The target was a phage tail protein from Wohlfahrtiimonas, possibly a single domain of it.

Target sequence: MSEQKTVRLSKPVMVGETEYTEIVVREPNVIALKGLSLHALQFGHTDPLIELLPKITEPRLSQTVIKKMSVKDISKFALVVTAFLVDPLDWAEEEEQMEA

Starting minibinder: SPEMVEALGKEIIQLMKENLALIFKILKLNKDPKVEDRVVELYIKMNSVVKDAMRKVREDPENAEKILREAIEKLKAIKKELEETLKKVIEALQ

Folding the sequences together gives this model.
């Protein structure tokens, strides 16, 4: 429940008066994921990611800051989120659904 | 045929899972920022391949089989590069 990962940014971001080159991303819980498509997040779609990241980043990244980030840095966040959501059991269930 | 289109879709999903697993293995072991940058580029590319294929299938369903086979070849090329990259990262640890 308390897993976290650090994203190293290619381009620093300003949060308040502080410049950050690294952002901590916490493992999302059910509340953070409410209303978001897990499938879309797992495949790197940006719309649900923009909604999710403010809830799980430290320092907290606003949607405005996230929307200004490079595709490269956004993709790093997408990879981290996917890593939290991908579970060997989930992959097995997903594979069974595709076979049905 | 519908059966072939379904099989190609399953192969794409499997390749995406395999490519993601390779990406995570590389990122866990790698210390070189240039390698990290390349791996992120390949992640962007593989997602774009699938997104473009799905769009093309929606726009031209009669050629779905051809479109999906082309996407599969692109995903296999990415897989090959990820495998070579992982080998180099492992060698650098020795």
């Amino acid at each position: 429940m308390s897993e976290q990962k650090t994203v190293r940014l290619s381009k620093p971001v300003m949060v308040g008066e502080t410049e950050y080159t690294e952002i901590v991303v916490r493992e999302p819980n059910v509340i953070a994921l409410k209303g978001l498509s897990l499938h879309a997040l797992q495949f790197g779609h940006t719309d649900p990611l923009i909604e999710l990241l403010p809830k799980i980043t430290e320092p907290r990244l606003s949607q405005t800051v996230i929307k200004k980030m490079s595709v490269k840095d956004i993709s790093k966040f997408a990879l981290v989120v996917t890593a939290f959501l991908v579970d060997p059991l989930d992959w097995a269930e997903e594979e069974e659904q595709m076979e049905a | 045929s519908p059966e072939m289109v379904e099989a190609l879709g399953k192969e794409i999903i499997q390749l995406m899972k395999e490519n993601l697993a390779l990406i995570f293995k590389i990122l866990k072991l790698n210390k070189d920022p240039k390698v990290e940058d390349r791996v992120v580029e390949l992640y962007i590319k593989m997602n774009s391949v699938v997104k473009d294929a799905m769009r093309k299938v929606r726009e031209d369903p009669e050629n779905a089989e051809k479109i999906l086979r082309e996407a599969i070849e692109k995903l296999k090329a990415i897989k090959k590069e990820l495998e070579e990259t992982l080998k180099k990262v492992i060698e650098a640890l020795q």

All structures and binding changes here were predicted by computer, not measured in the lab.

The first step was Ala21Gly, in the binder's first helix, where the alanine only grazed the target's Trp91. Basically, the edit pushed predicted binding downward. Glycine made no lasting contact, and its flexibility may also have loosened the helix. The starting design remained the template, the best design so far and the basis for the next edit.

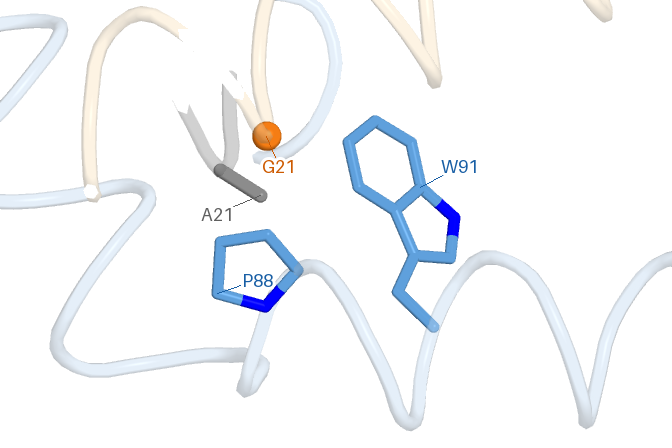
Ala21Gly near Pro88 and Trp91, with the old side chain in gray, the new one in orange and target residues in blue. Throughout, dashed lines are the polar contacts of just the one model drawn; the text follows the consensus of the predictions, so the two can differ.

Next came Glu36Gln, in the binder's second helix, at a glutamate with no consistent target contact. Compared with the template, this binder showed a large loss of predicted affinity. It could no longer be placed reliably on the target. The contacts don't explain why, though the negative charge may have mattered at longer range.

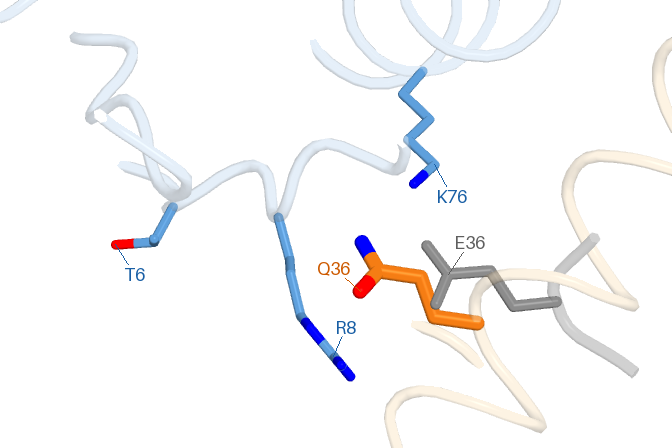
Glu36Gln with the target's Thr6, Arg8 and Lys76.

Ile23Met changed a first-helix residue that rested against the target's Leu79. Predicted affinity after this edit was reduced. Methionine only brushed Leu79, suggesting that the stiffer, branched isoleucine presented a better greasy surface to it. Ile23 stayed.

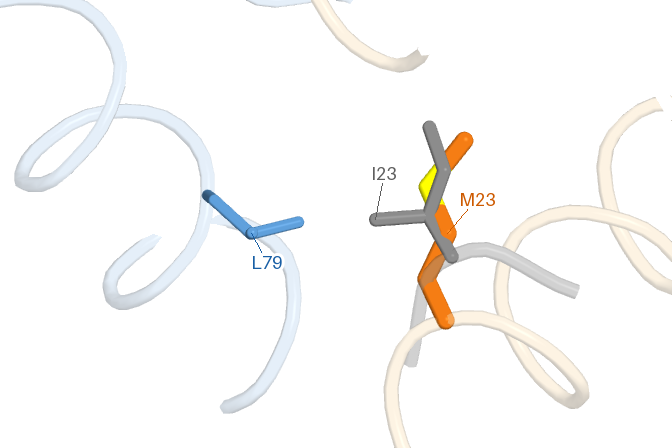
Ile23Met beside the target's Leu79.

One position along, Phe24Leu replaced a ring that lay against the target's Thr82 and Ala83. This edit nudged aside the aromatic side chain and pushed predicted binding upward. Leucine kept only Ala83, but the binder's Leu20 now reached Thr82 and its Leu27 reached Leu79. The smaller side chain probably let its neighbors settle closer to the target helix. This design became the template.

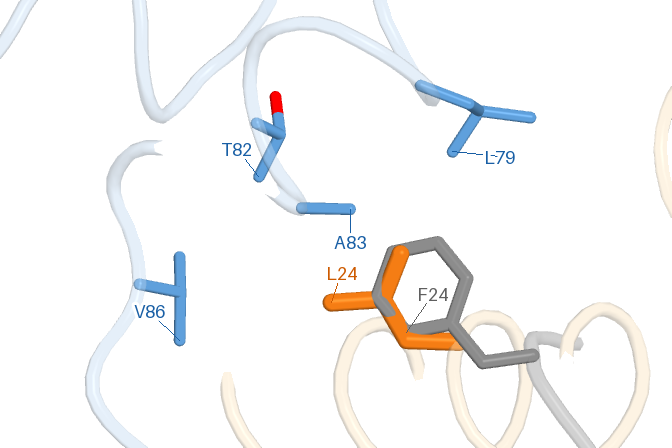
Phe24Leu with the target's Leu79, Thr82, Ala83 and Val86.

Leu20Met altered a first-helix leucine that touched the target's Thr82 and Trp91. Relative to the template, the variant lost predicted affinity. Methionine held on to Trp91 and traded Thr82 for Leu79, while the salt bridge from the binder's Asp37 to the target's Lys72 disappeared. The longer side chain may have disturbed how the binder sat, and it was not kept.

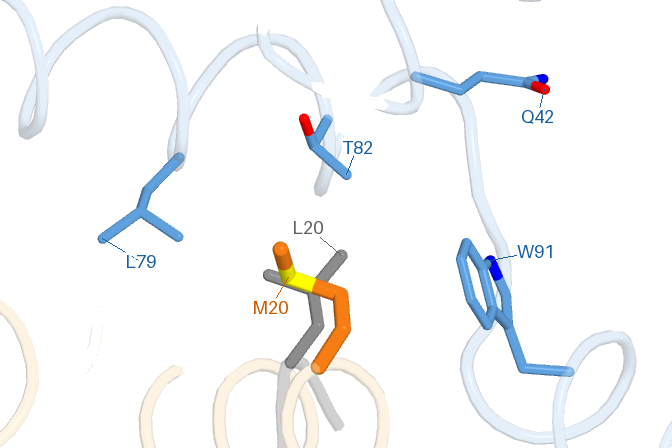
Leu20Met among the target's Gln42, Leu79, Thr82 and Trp91.

Leu20Thr replaced the same leucine, still in contact with Thr82 and Trp91. Predicted affinity after this step was greatly improved. Threonine itself touched only Trp91, but the binder gained contacts elsewhere: Ala21 met the target's Pro88, Glu18 met its Glu93, and Lys79 in the third helix formed a salt bridge with that same glutamate. A shorter side chain seems to have made room for this stretch of the target to draw in. Thr20 joined Leu24 in the template.

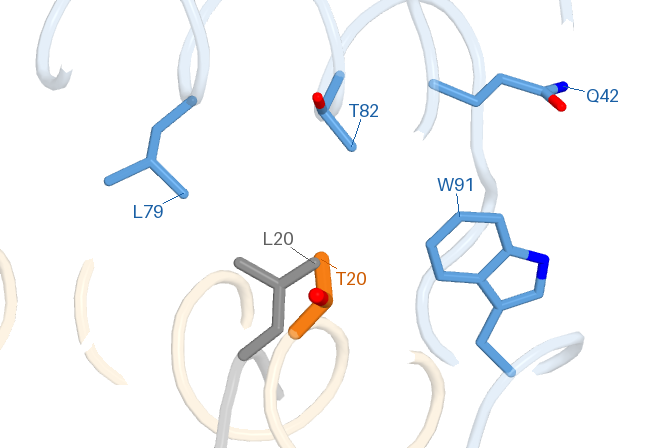
Leu20Thr among the target's Gln42, Leu79, Thr82 and Trp91.

Ala21Gly was then tried on this template, where the alanine nestled against the target's Pro88, Trp91 and Ala92. The edit drove predicted binding sharply downward. Glycine barely reached those residues, and the binder's contacts with Glu93 vanished. The same edit had cost less in the first step, probably because the alanine's methyl group had less to hold then.

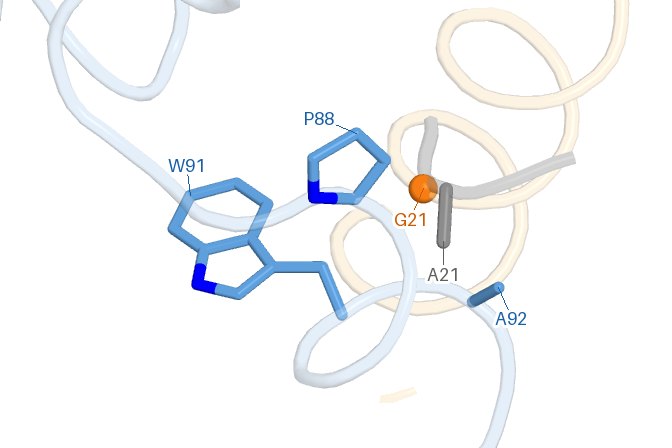
Ala21Gly facing the target's Pro88, Trp91 and Ala92.

Glu36Arg reversed the charge of a second-helix residue that now lightly touched the target's Lys76. Against the template, the binder carrying it showed a steep loss of predicted affinity. No reliable bound arrangement emerged. Arginine could be repelled by Lys76, but neutral glutamine had also fared badly, so the shared problem was more likely the missing negative charge.

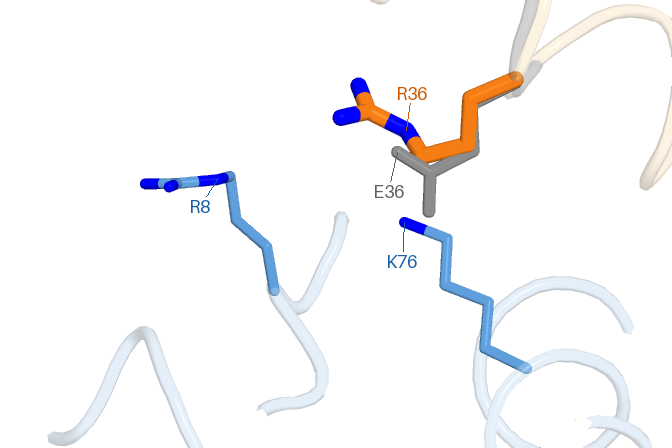
Glu36Arg laid onto the template's pose, with the target's Arg8 and Lys76.

Glu18Gln removed a charge from the first helix, where the glutamate lay against the target's Glu93. Predicted affinity afterward was essentially unchanged. Glutamine hydrogen-bonded to the target's Glu95, and the binder's Lys17 gained a salt bridge to Glu94, while its Lys79 lost the one to Glu93. One set of polar contacts apparently substituted for another along this acidic stretch. The template kept Glu18.

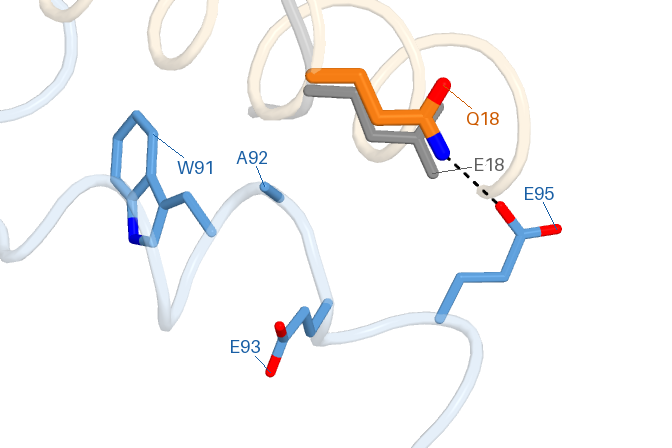
Glu18Gln with the target's Trp91, Ala92, Glu93 and Glu95.

In the second helix, Ile44Leu changed a residue seated against the target's Val71 and Ser75. Basically, it moved predicted binding downward. Leucine retained both and added the target's Lys72, yet the binder's contacts with Glu93 were lost. Moving the branch point of the side chain may have tilted the binder enough to outweigh the local gain.

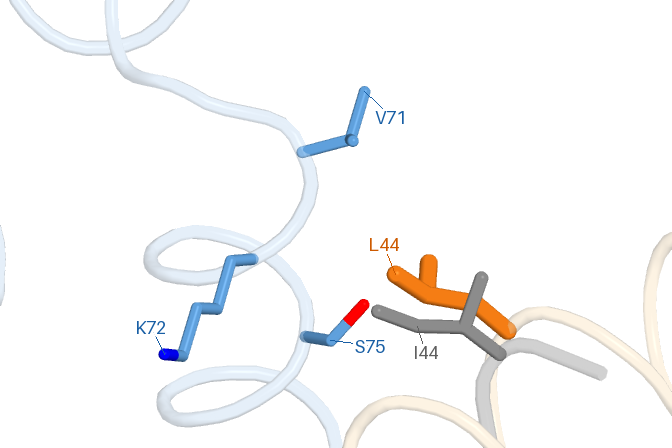
Ile44Leu beside the target's Val71, Lys72 and Ser75.

Leu24Val shortened a first-helix side chain that spanned the target's Ala83 and Pro88. In comparison to the template, this variant had far lower predicted affinity. Valine reached Ala83 but not Pro88, and the Glu93 contacts went too, although the binder's Met16 leaned more firmly on the target's Phe43. Leucine had beaten the larger phenylalanine, but valine was probably too short to bridge the site.

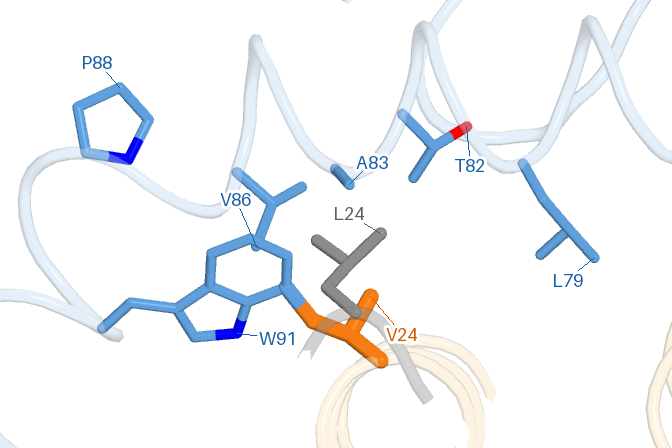
Leu24Val with the target's Leu79, Thr82, Ala83, Val86, Pro88 and Trp91.

Ala21Trp put a bulky ring in place of the methyl group that met the target's Pro88, Trp91 and Ala92. Predicted affinity after the edit was greatly reduced. Tryptophan touched only Trp91, and the binder again lost hold of Glu93. Together with the glycine results, this pointed to a tight space that a methyl group filled and a large ring forced open.

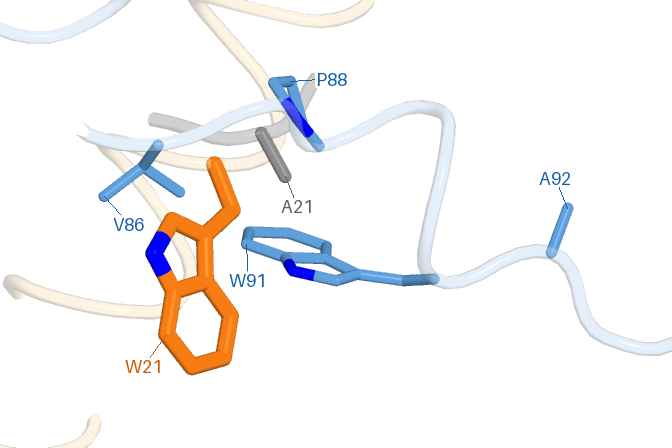
Ala21Trp with the target's Val86, Pro88, Trp91 and Ala92.

Met16Gln changed a first-helix residue that made only glancing contact with the target's Phe43. This edit moved predicted binding upward. Glutamine settled against Phe43, and the binder's Leu24 picked up the target's Leu79, although its Tyr43 let go of Ala78. Glutamine can lie along an aromatic ring while leaving its polar tip in water, which may have suited this spot. Gln16 was carried into the template.

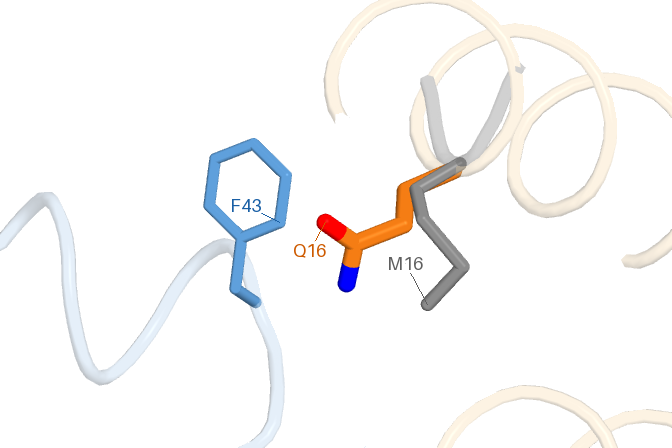
Met16Gln beside the target's Phe43.

In the third helix, Glu83Gln neutralized a binder glutamate that sat close to the target's similarly charged Glu93. Compared with the template, the variant showed no real change in predicted affinity. Glutamine just skimmed Glu93. The repulsion had probably been mild, perhaps offset by the binder's nearby Lys79, and the edit was not adopted.

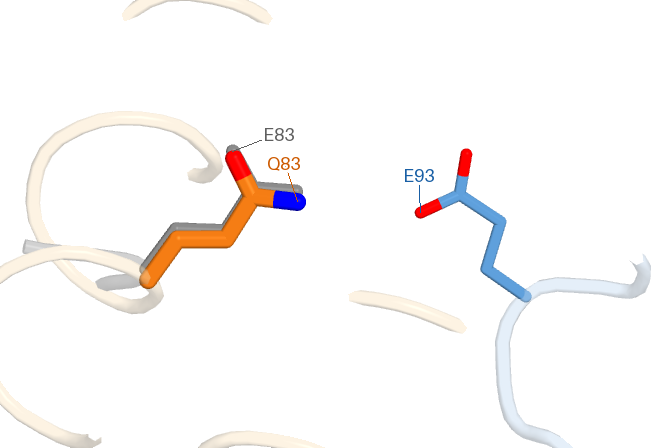
Glu83Gln near the target's Glu93.

Tyr43His swapped out the second-helix ring that covered the target's Ser75 and Leu79. Predicted affinity after this step was sharply reduced. Histidine still touched Leu79 and even hydrogen-bonded to Ser75, but the binder's Ala21 lost Trp91 and Ala92, and its Glu18 lost Glu93. The smaller, more polar ring likely supported the binder less well, and a new hydrogen bond did not make up for it.

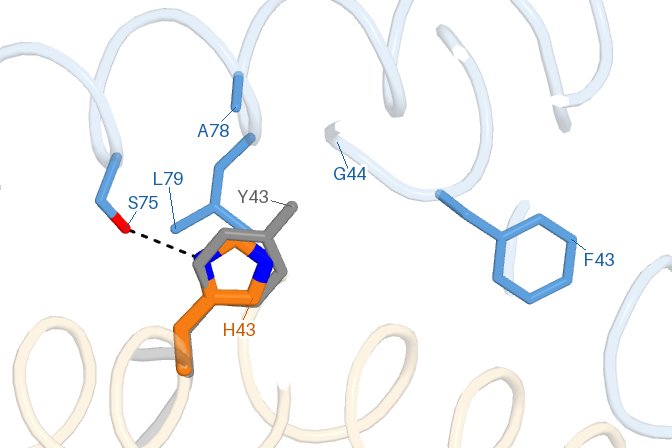
Tyr43His with the target's Phe43, Gly44, Ser75, Ala78 and Leu79.

Lys17Asn replaced a first-helix lysine that lay against the target's Phe43 and Trp91. The edit sent predicted binding far downward. Asparagine instead hydrogen-bonded to the target's Gln42, and the binder shifted, pulling Thr20 off Trp91 and Ala21 off Pro88. Lysine's long hydrocarbon stem and positive tip both suit aromatic rings, and the short, neutral asparagine presumably could offer neither.

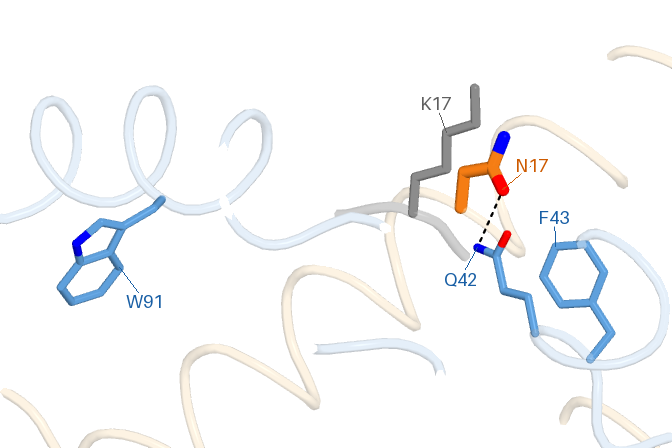
Lys17Asn with the target's Gln42, Phe43 and Trp91.

Leu24Phe restored the starting residue at a position where leucine now touched the target's Leu79, Ala83 and Pro88. Relative to the template, this binder suffered a large loss of predicted affinity. Phenylalanine kept those partners, and some new contacts formed elsewhere, but the binder's Ala21 lost Trp91 and Ala92, and its Glu18 lost Glu93. The ring seems to have propped the surfaces apart, consistent with the earlier gain from removing it.

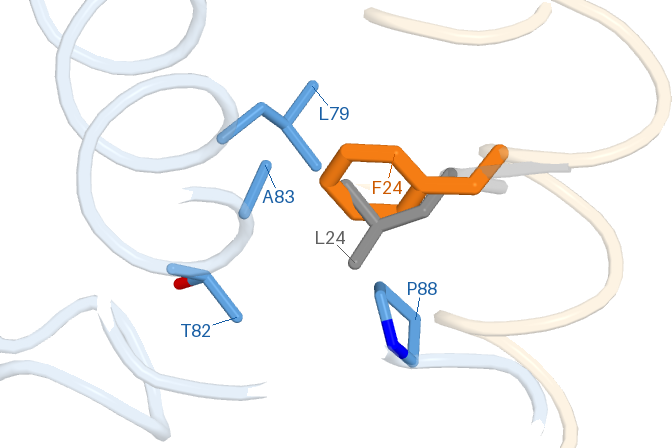
Leu24Phe with the target's Leu79, Thr82, Ala83 and Pro88.

Thr20Val exchanged a hydroxyl for a methyl on the binder residue resting against the target's Trp91. Predicted affinity after the swap was about the same. Valine made the same contact. Since the two side chains are similar in shape, and leucine and methionine had both done worse than threonine, compactness probably mattered more than the hydroxyl. The template kept Thr20.

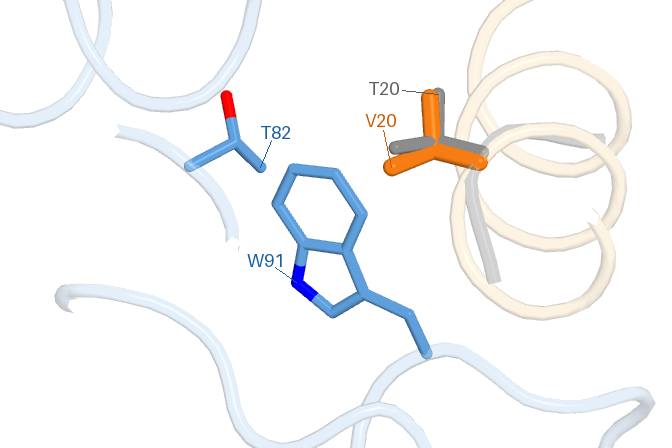
Thr20Val with the target's Thr82 and Trp91.

Leu24Arg introduced a charge where the binder's leucine met the target's Leu79, Ala83 and Pro88. Basically, it pushed predicted binding a long way down. Arginine lay against Thr82, Ala83 and Val86 instead, and the binder moved, with Lys17 and Thr20 both losing Trp91. A long, charged side chain was probably a poor match for this shallow, mostly nonpolar patch.

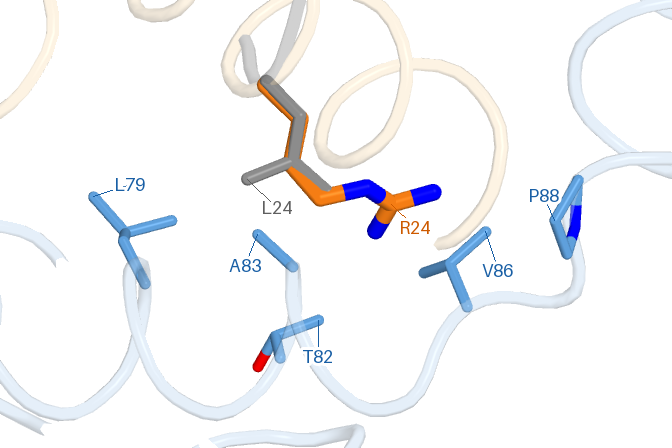
Leu24Arg with the target's Leu79, Thr82, Ala83, Val86 and Pro88.

The best design overall carried Met16Gln/Leu20Thr/Phe24Leu. Its interface was modelled with confidence, and its predicted binding was far better than that of the starting design.

Final sequence: SPEMVEALGKEIIQLQKENTALILKILKLNKDPKVEDRVVELYIKMNSVVKDAMRKVREDPENAEKILREAIEKLKAIKKELEETLKKVIEALQ

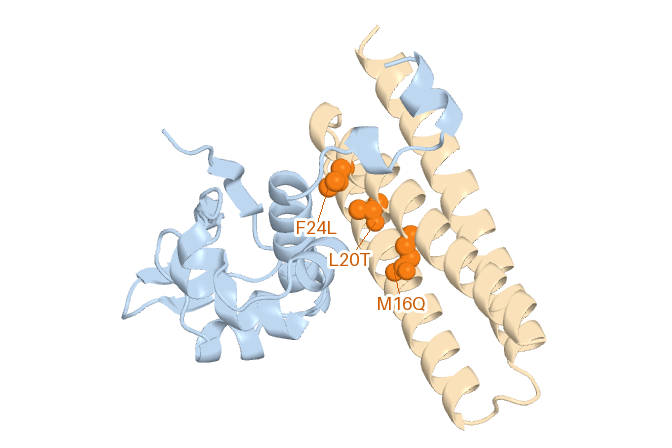
The final complex, with the target in pale blue, the binder in pale orange and the side chains that differ from the start as orange spheres.

For this target, the predictions favored a first helix with closely sized side chains facing the target's Leu79, Ala83, Pro88 and Trp91. That meant a compact, branched threonine or valine at binder position 20, alanine at 21, isoleucine at 23 and leucine at 24. Beside them, Lys17 lay against the target's Phe43 and Trp91, and glutamine at 16 suited Phe43 better than methionine did.

On the binder's second helix, the predictions favored Tyr43 over the target's Ser75 and Leu79, and Ile44 against Val71 and Ser75. Val40 rested on the target's Lys76 and Asp37 paired with Lys72, though neither was edited. Glu36 appeared to need its negative charge despite making little direct contact. The binder's glutamates at 18 and 83, near the target's Glu93, were more forgiving, and each could become glutamine.

The predictions argued against longer side chains at binder position 20, glycine or a bulky ring at 21, and anything aromatic, charged or too short at 24. They also disfavored shrinking Lys17 or Tyr43, even in exchange for a hydrogen bond. Above all, they favored side chains that let the binder sit snugly around the target's Pro88 and Trp91.